# Side-chain edits at the interface of a minibinder with a MerR family regulator

The binder covers a largely helical surface of its target, a MerR family transcriptional regulator from Limosilactobacillus. Leucine and aromatic side chains form a hydrophobic patch there, next to a glutamine-bearing stretch of helix, with charged residues around the rim.

Target sequence: MLTSGQLAQRCHTSIRTVQYYDQKGLLHAKRSHSNRREYDKKDLLRLQQILTYRKLGFKLNDIQKLMDHDQSAQILSSLIDKQIRYKNNFTKSNHSLKG

Starting 72-residue minibinder: SSRLEKILRILNLAFKALERRAERRGEDILSEDEIEVVVRLAKLFLENADKYSPEEGVRIVQDMIRDALGDQ

This is the structural model for those sequences.
Amino acid sequence: MLTSGQLAQRCHTSIRTVQYYDQKGLLHAKRSHSNRREYDKKDLLRLQQILTYRKLGFKLNDIQKLMDHDQSAQILSSLIDKQIRYKNNFTKSNHSLKG
Amino acid sequence: SSRLEKILRILNLAFKALERRAERRGEDILSEDEIEVVVRLAKLFLENADKYSPEEGVRIVQDMIRDALGDQ
Repeated sequence: MLTSGQLAQRCHTSIRTVQYYDQKGLLHAKRSHSNRREYDKKDLLRLQQILTYRKLGFKLNDIQKLMDHDQSAQILSSLIDKQIRYKNNFTKSNHSLKG
Repeated sequence: SSRLEKILRILNLAFKALERRAERRGEDILSEDEIEVVVRLAKLFLENADKYSPEEGVRIVQDMIRDALGDQ
């Protein structure tokens, strides 16, 4: 688990920036027994990703929408499924047999 | 917009692939080189968003990761 300061240091940003993204719901701090904000490895990667997209000029609202409702895996799965479905048309005729 | 959403989605997939590479290196964050790949992909897709099919976009991500960072 990391503090806000450790998270900021690892991503070369400020504690104020970490707090801002937490207030916006882009980071999801957990509470320690002492009621201090703590962040895990997932939050570290999310912050790095947010900062990268912000540097590229993406608006915060767009980043938040896509990261909270991440459909990129769904889009890729749909494309892969179309390719697999095309390849497997002849194999599908034998699908009723077990394994 | 729908165009920007498509670009962010493919960048998110690139980022996830690079997360797996970082884990293989024993790291919990992307390196500067891995971030640069994301930046290059973003510039490519922003300049050419309507020119690539989703399948071509995925291939471009995979190829750029391999060419820039190798198999390691």

Binder helix 1 lies across target Gln49, Tyr53, Phe58 and Leu66. The loop that follows reaches target Arg10, Lys41 and Gln48, and helix 2 runs past target Leu56. All interfaces described here are computer models, and the effects on binding are predicted from them rather than measured. Every edit is made in the binder, and each design is built from, and compared with, the best design so far.

## Helices 1 and 2 and their connecting loop

The first design combines L13M, L30I and V39I. Binder Leu13 in helix 1 rests on target Leu76, loop residue Leu30 makes a backbone hydrogen bond to target Gln48, and Val39 in helix 2 meets target Leu56. The result is a much poorer predicted binder. Met13 has no lasting partner, while Ile30 and Ile39 keep the old contacts and Ile30 adds target Leu45. The binder also shifts on the target, which may reflect a poorer fit, but no single edit can be blamed.

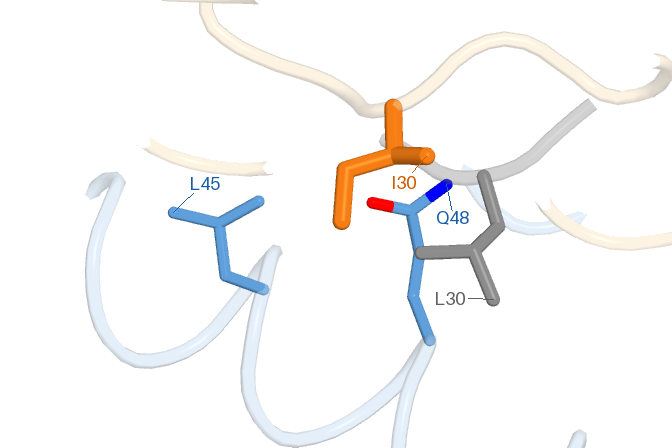
L30I beside target Leu45 and Gln48, with the old side chain in gray, the new one in orange and target residues in blue. Each close-up shows one of several predicted models, with close polar atoms joined by dashes; the text goes by what most predictions agree on, which may be fewer bonds.

L46R replaces a helix 2 leucine that lies against target Phe58. This design is a better predicted binder, and the edit is carried forward. Arg46 still contacts Phe58 and adds a hydrogen bond to the backbone of target Leu56. Arginine probably suits this spot because its hydrocarbon stem can cover the ring while its tip donates to a carbonyl. Elsewhere, binder Arg20 gains hydrogen bonds to target Gln74 and Ser77.

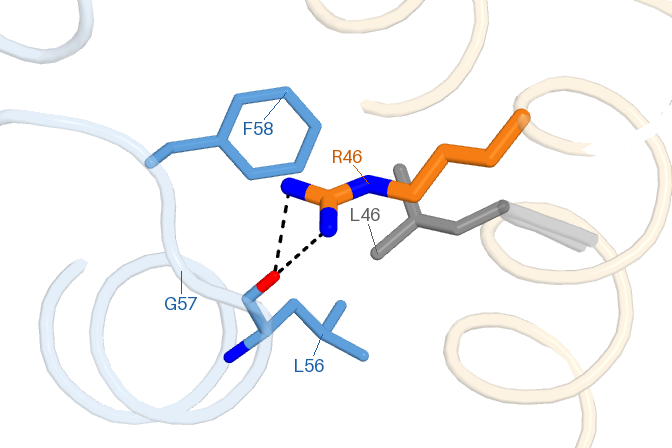
L46R with target Leu56, Gly57 and Phe58.

In helix 1, N12D turns an amide that hydrogen bonds with target Gln49 and Tyr53 into a carboxylate. A poorer predicted binder results. Asp12 preserves those bonds and touches target Leu66, so its own contacts do not explain the decline. Farther along the helix, binder Arg20 loses its bond to target Ser77.

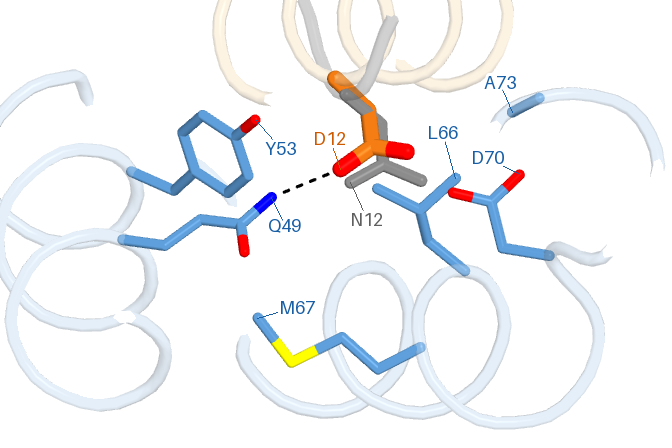
N12D among target Gln49, Tyr53, Leu66 and Asp70.

I35D puts an acid in helix 2 where isoleucine leans on target Gln48. The design is a far poorer predicted binder, even though Asp35 hydrogen bonds to target Thr52 and forms a salt bridge with target Lys55. Stripping water from a carboxylate may cost more than these bonds return. Binder Leu13 also parts from target Leu76 and Ile80.

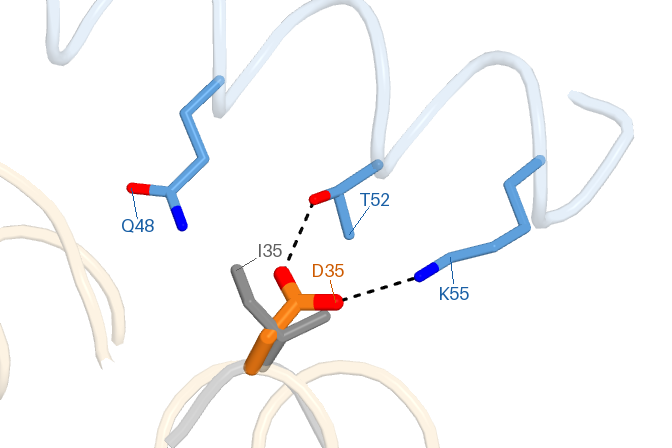
I35D near target Gln48, Thr52 and Lys55, with the old binder superimposed on the new pose.

K16E, E19F and R46L are made together. In helix 1, Lys16 only grazes target Gln49, Ala73 and Ser77, and Glu19 sits on target Leu45; in helix 2, Arg46 engages target Leu56 and Phe58. The combination is a poorer predicted binder. Glu16 finds no stable partner, Phe19 stays on Leu45, and Leu46 merely brushes Phe58. Undoing the earlier arginine edit plausibly contributes, although the other edits may matter too.

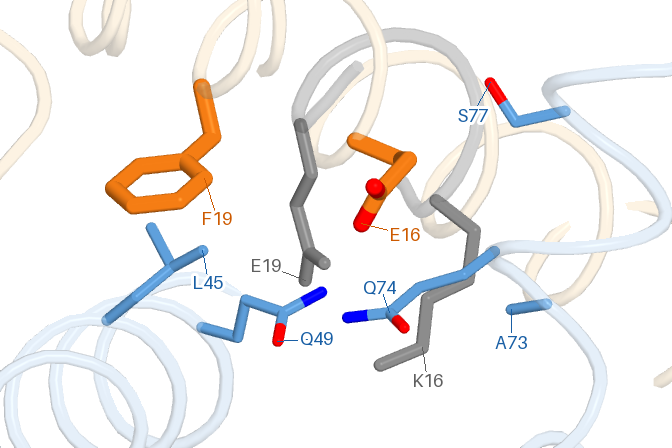
K16E and E19F with target Leu45, Gln49, Ala73, Gln74 and Ser77.

The next design carries K16A, I35M and I65L. Binder Lys16 makes only glancing contacts, Ile35 meets target Gln48, and Ile65 in helix 3 has no regular contact with the target. This is a poorer predicted binder. Met35 reaches target Thr52 as well as Gln48, while Ala16 remains marginal and Leu65 uninvolved. The contacts offer no clear cause.

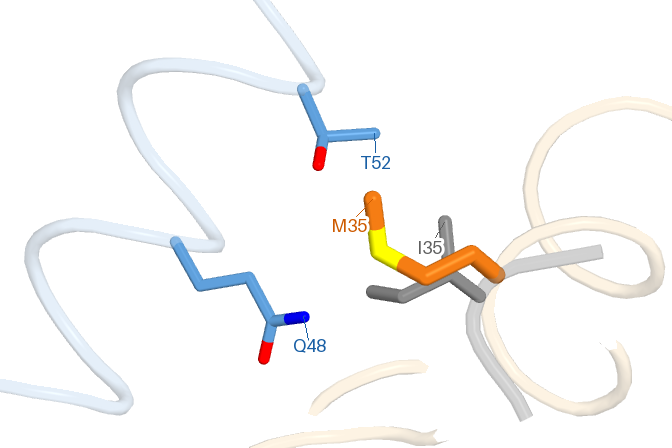
I35M against target Gln48 and Thr52.

F15L removes the helix 1 aromatic ring that covers target Gln48 and Gln49. The design is a much poorer predicted binder, and it cannot be placed on the target with any confidence. A broad, flat side chain seems to be needed over these glutamines, with the hydrophobicity of leucine not enough by itself.

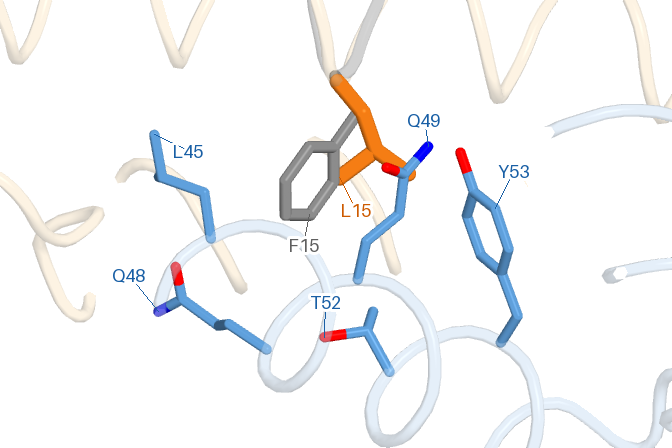
F15L superimposed on the earlier design's pose, with target Leu45, Gln48, Gln49, Thr52 and Tyr53.

One helical turn along, E19H alters the glutamate that rests on target Leu45. The design is neither a better nor a poorer predicted binder, and Glu19 is retained. His19 makes the same contact, suggesting that the negative charge matters little here.

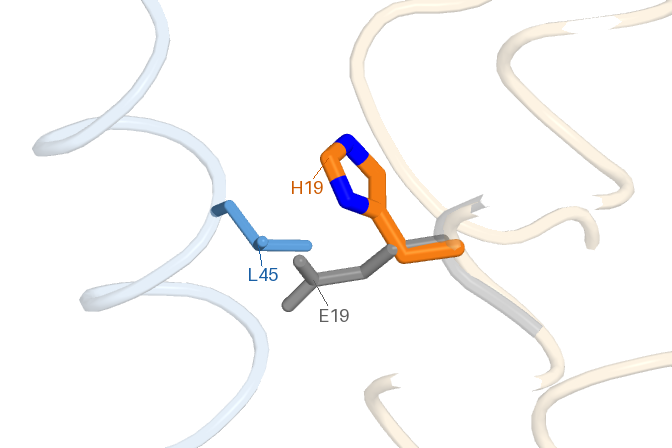
E19H beside target Leu45, with the old binder overlaid on the new pose.

A17V, I29N and V38F span helix 1, the loop and helix 2. Binder Ala17 touches target Ser77, Ile29 nestles against target Leu44 and Gln48, and Val38 skims target Thr52, Tyr53 and Leu56. Together the edits give a far poorer predicted binder. Val17 only grazes target Leu76, Asn29 keeps Leu44 but not Gln48, and Phe38 presses on Thr52 and Tyr53. Binder Leu11 also loses its backbone hydrogen bond to that tyrosine. Either a more polar loop or crowding by the new ring could be responsible.

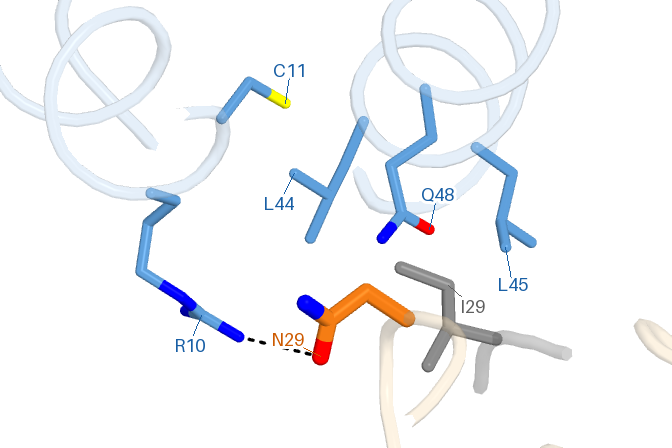
I29N with target Arg10, Cys11, Leu44, Leu45 and Gln48.

## The helix 2 face over target Leu56

V39T swaps a methyl group for a hydroxyl on the valine that contacts target Leu56. The result is a comparable predicted binder, and the edit is not kept. Thr39 holds the same contact, probably because it shares the branched shape of valine.

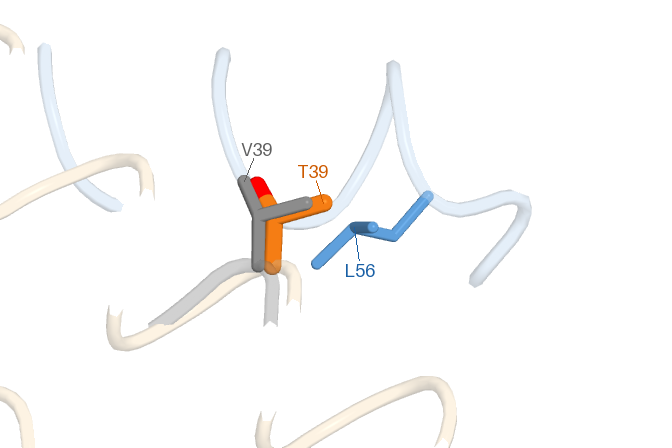
V39T next to target Leu56.

A42V enlarges a nearby alanine that also faces target Leu56. This makes the design a poorer predicted binder. Val42 reaches target Phe58 in addition to Leu56, but binder Arg46 loses its own contact with Phe58. The extra bulk may therefore displace a useful neighbor.

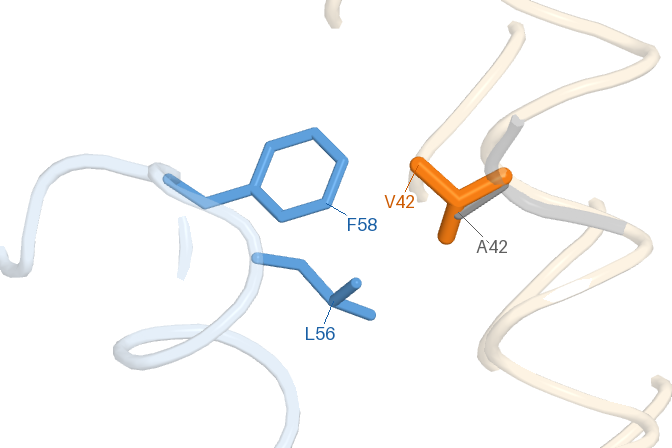
A42V with target Leu56 and Phe58.

## The central contacts and their charged neighbors

E5F, F15W and I29L are introduced together. In helix 1, Glu5 forms a salt bridge with target Lys65 and Phe15 covers target Gln48 and Gln49; in the loop, Ile29 meets target Leu44 and Gln48. The design is a better predicted binder, so all three edits join L46R in the best design so far.

Phe5 now lies along target Lys65 and Leu66, Trp15 extends its coverage to target Thr52, and Leu29 adds target Arg10. Binder Lys16 also gains a salt bridge with target Asp70. Broader packing is a likely reason for the gain, and a larger ring at position 15 fits the lesson of F15L, but the contribution of each edit is not isolated.

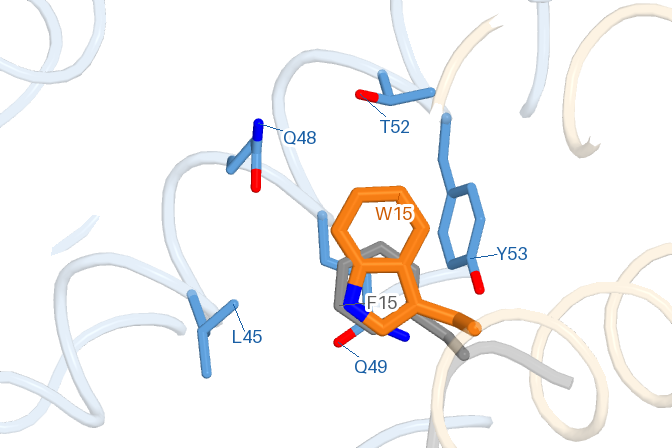
F15W with target Leu45, Gln48, Gln49, Thr52 and Tyr53.

V39E places a charge on helix 2 where valine touches target Leu56. The design is about as good a predicted binder as before, and Val39 stays. Glu39 maintains the Leu56 contact and pairs with target Lys55. This salt bridge may only just repay the cost of drawing the charges away from water.

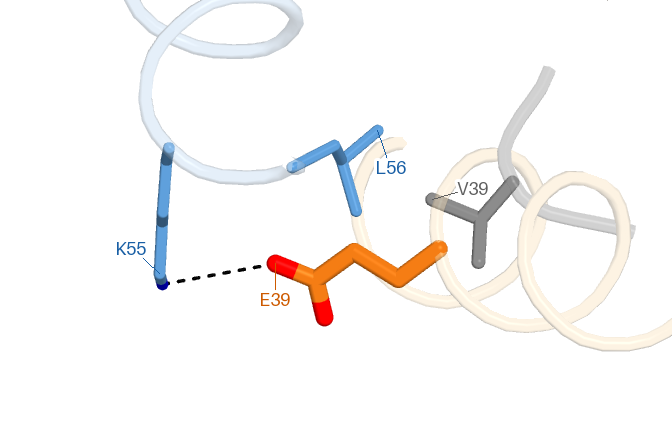
V39E beside target Lys55 and Leu56.

N12D is now made in the newer background, where binder Asn12 hydrogen bonds to target Gln49 and Asp70 and touches target Leu66. Here it yields a similar predicted binder and is not adopted. Asp12 keeps Gln49 and Leu66, but exchanges the Asp70 bond for a close approach of like charges. The contacts do not explain why the earlier penalty disappears, though the comparison shows that an edit's effect can depend on the rest of the design.

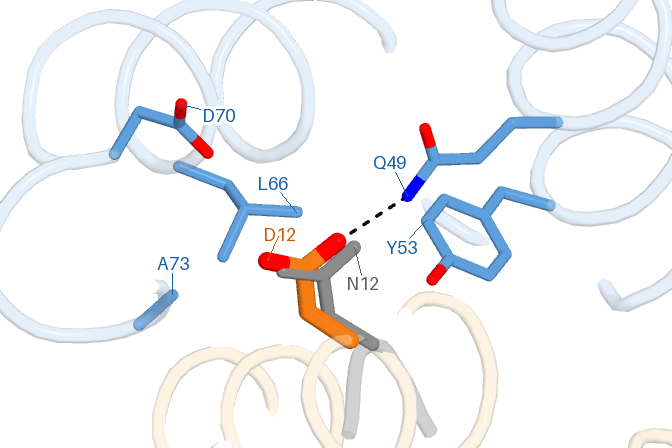
N12D with target Gln49, Tyr53, Leu66, Asp70 and Ala73.

Another design joins N12D with V38I and V39E. Binder Asn12 has the partners just described, Val38 lightly touches target Thr52, Tyr53 and Leu56, and Val39 rests on Leu56. It is no better or poorer a predicted binder, and none of the edits is kept. Asp12 bonds to target Gln49 and Tyr53 while sitting near target Asp70, Ile38 remains peripheral, and Glu39 again pairs with target Lys55. Since each acid is neutral in effect when tried alone in this background, the isoleucine appears to be tolerated too.

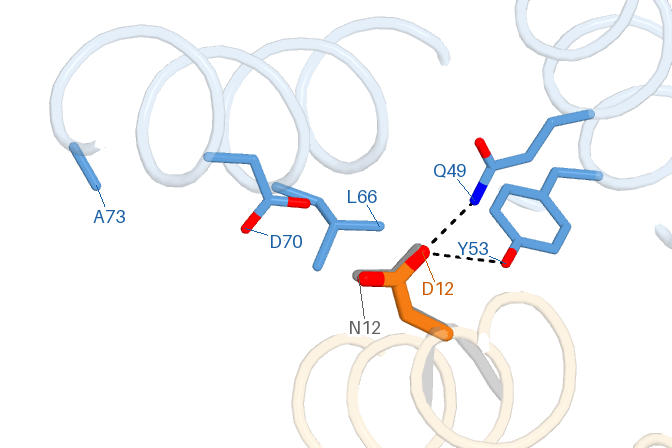
N12D surrounded by target Gln49, Tyr53, Leu66, Asp70 and Ala73.

## The rim and the ends of the binder

E19A and R24K in helix 1 accompany D28E in the loop. Binder Glu19 contacts target Leu45, Arg24 has no persistent partner, and Asp28 forms salt bridges with target Arg10 and Lys41. The outcome is an essentially equivalent predicted binder, leaving the best design so far unchanged. Ala19 hardly reaches Leu45 and Lys24 stays free, while Glu28 keeps the salt bridges and adds target Leu44. Either acid seems able to serve this basic patch.

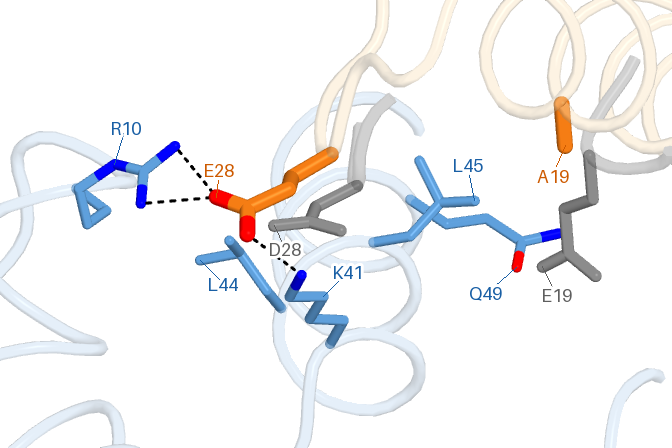
D28E and E19A with target Arg10, Lys41, Leu44, Leu45 and Gln49.

Q72D changes the binder's C-terminal residue, which has no stable contact with the target. As a predicted binder the design is about the same, and the edit is dropped. Asp72 comes only into marginal contact with target Arg85, presumably too loosely for the opposite charges to matter.

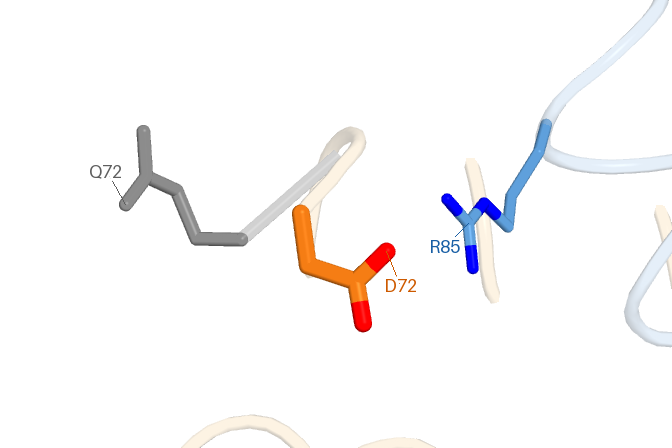
Q72D near target Arg85, with the old binder superimposed on the new pose.

I7V, A14E and R24Q all fall in helix 1. Binder Ile7 leans on target Phe58, whereas Ala14 and Arg24 make no sustained target contact. This design is a much poorer predicted binder. Val7 still meets Phe58, and Glu14 and Gln24 find no partners, yet the binder moves on the target. A larger, charged residue next to binder Trp15 might disturb how the helix sits, but the direct contacts do not settle the cause.

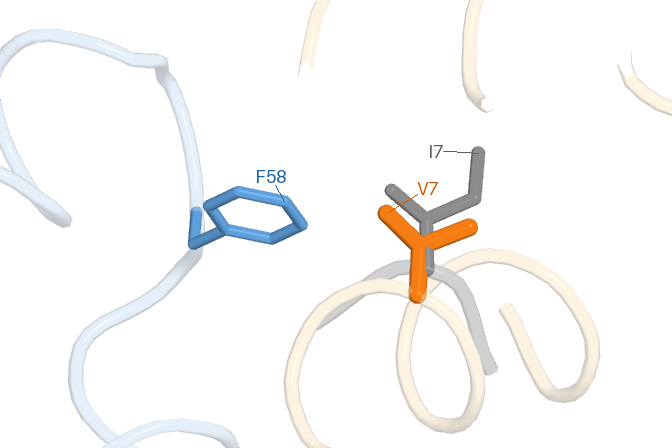
I7V beside target Phe58, with the old binder overlaid on the new pose.

L4I, N12Q and R24I also lie in helix 1. Binder Leu4 just brushes target Phe58, Asn12 bonds to target Gln49 and Asp70 beside Leu66, and Arg24 is unengaged. The edits produce a comparable predicted binder and are not carried forward. Ile4 settles onto Phe58, Gln12 keeps the asparagine's partners and adds a hydrogen bond to target Tyr53, and Ile24 remains unengaged. The site apparently has room for a longer amide, although the added contacts bring no net gain.

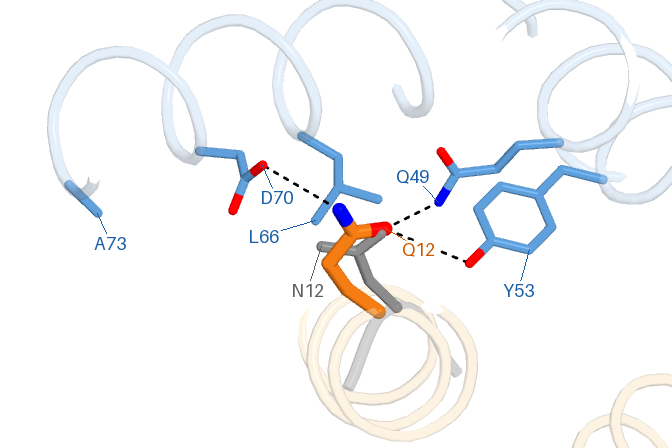
N12Q among target Gln49, Tyr53, Leu66, Asp70 and Ala73.

## The whole interface

The best design overall carries E5F, F15W, I29L and L46R. It is a far better predicted binder than the starting design, and its interface is modelled with confidence.

Final sequence: SSRLFKILRILNLAWKALERRAERRGEDLLSEDEIEVVVRLAKLFRENADKYSPEEGVRIVQDMIRDALGDQ

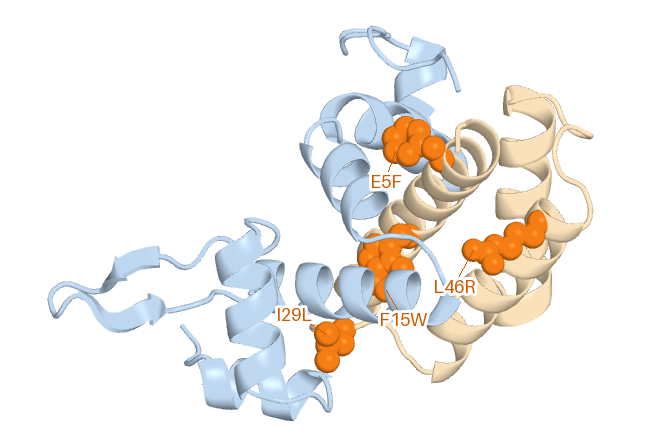
The final complex, with the target in pale blue, the binder in pale orange and side chains that differ from the start as orange spheres.

The predictions favor a large aromatic side chain at binder position 15, spread over target Gln48, Gln49 and Thr52. Beside it, the best design presents a hydrophobic face of Phe5, Ile7, Leu8 and Leu11 to the patch formed by target Tyr53, Phe58 and Leu66. An amide at binder position 12 is the most dependable partner for target Gln49 and Asp70. In the binder loop, the favored arrangement is an acid at 28 for target Arg10 and Lys41, followed by an aliphatic residue at 29. Along helix 2, the predictions prefer isoleucine at 35, a small residue at 42, and arginine at 46 to reach both target Phe58 and the Leu56 backbone.

Binder positions 19, 24, 39 and 72 accept some variety with little predicted effect. The changes to avoid are removing the ring at 15, placing aspartate at 35 and adding bulk at 42. An extra salt bridge or packing contact does not by itself make a better predicted binder against this surface.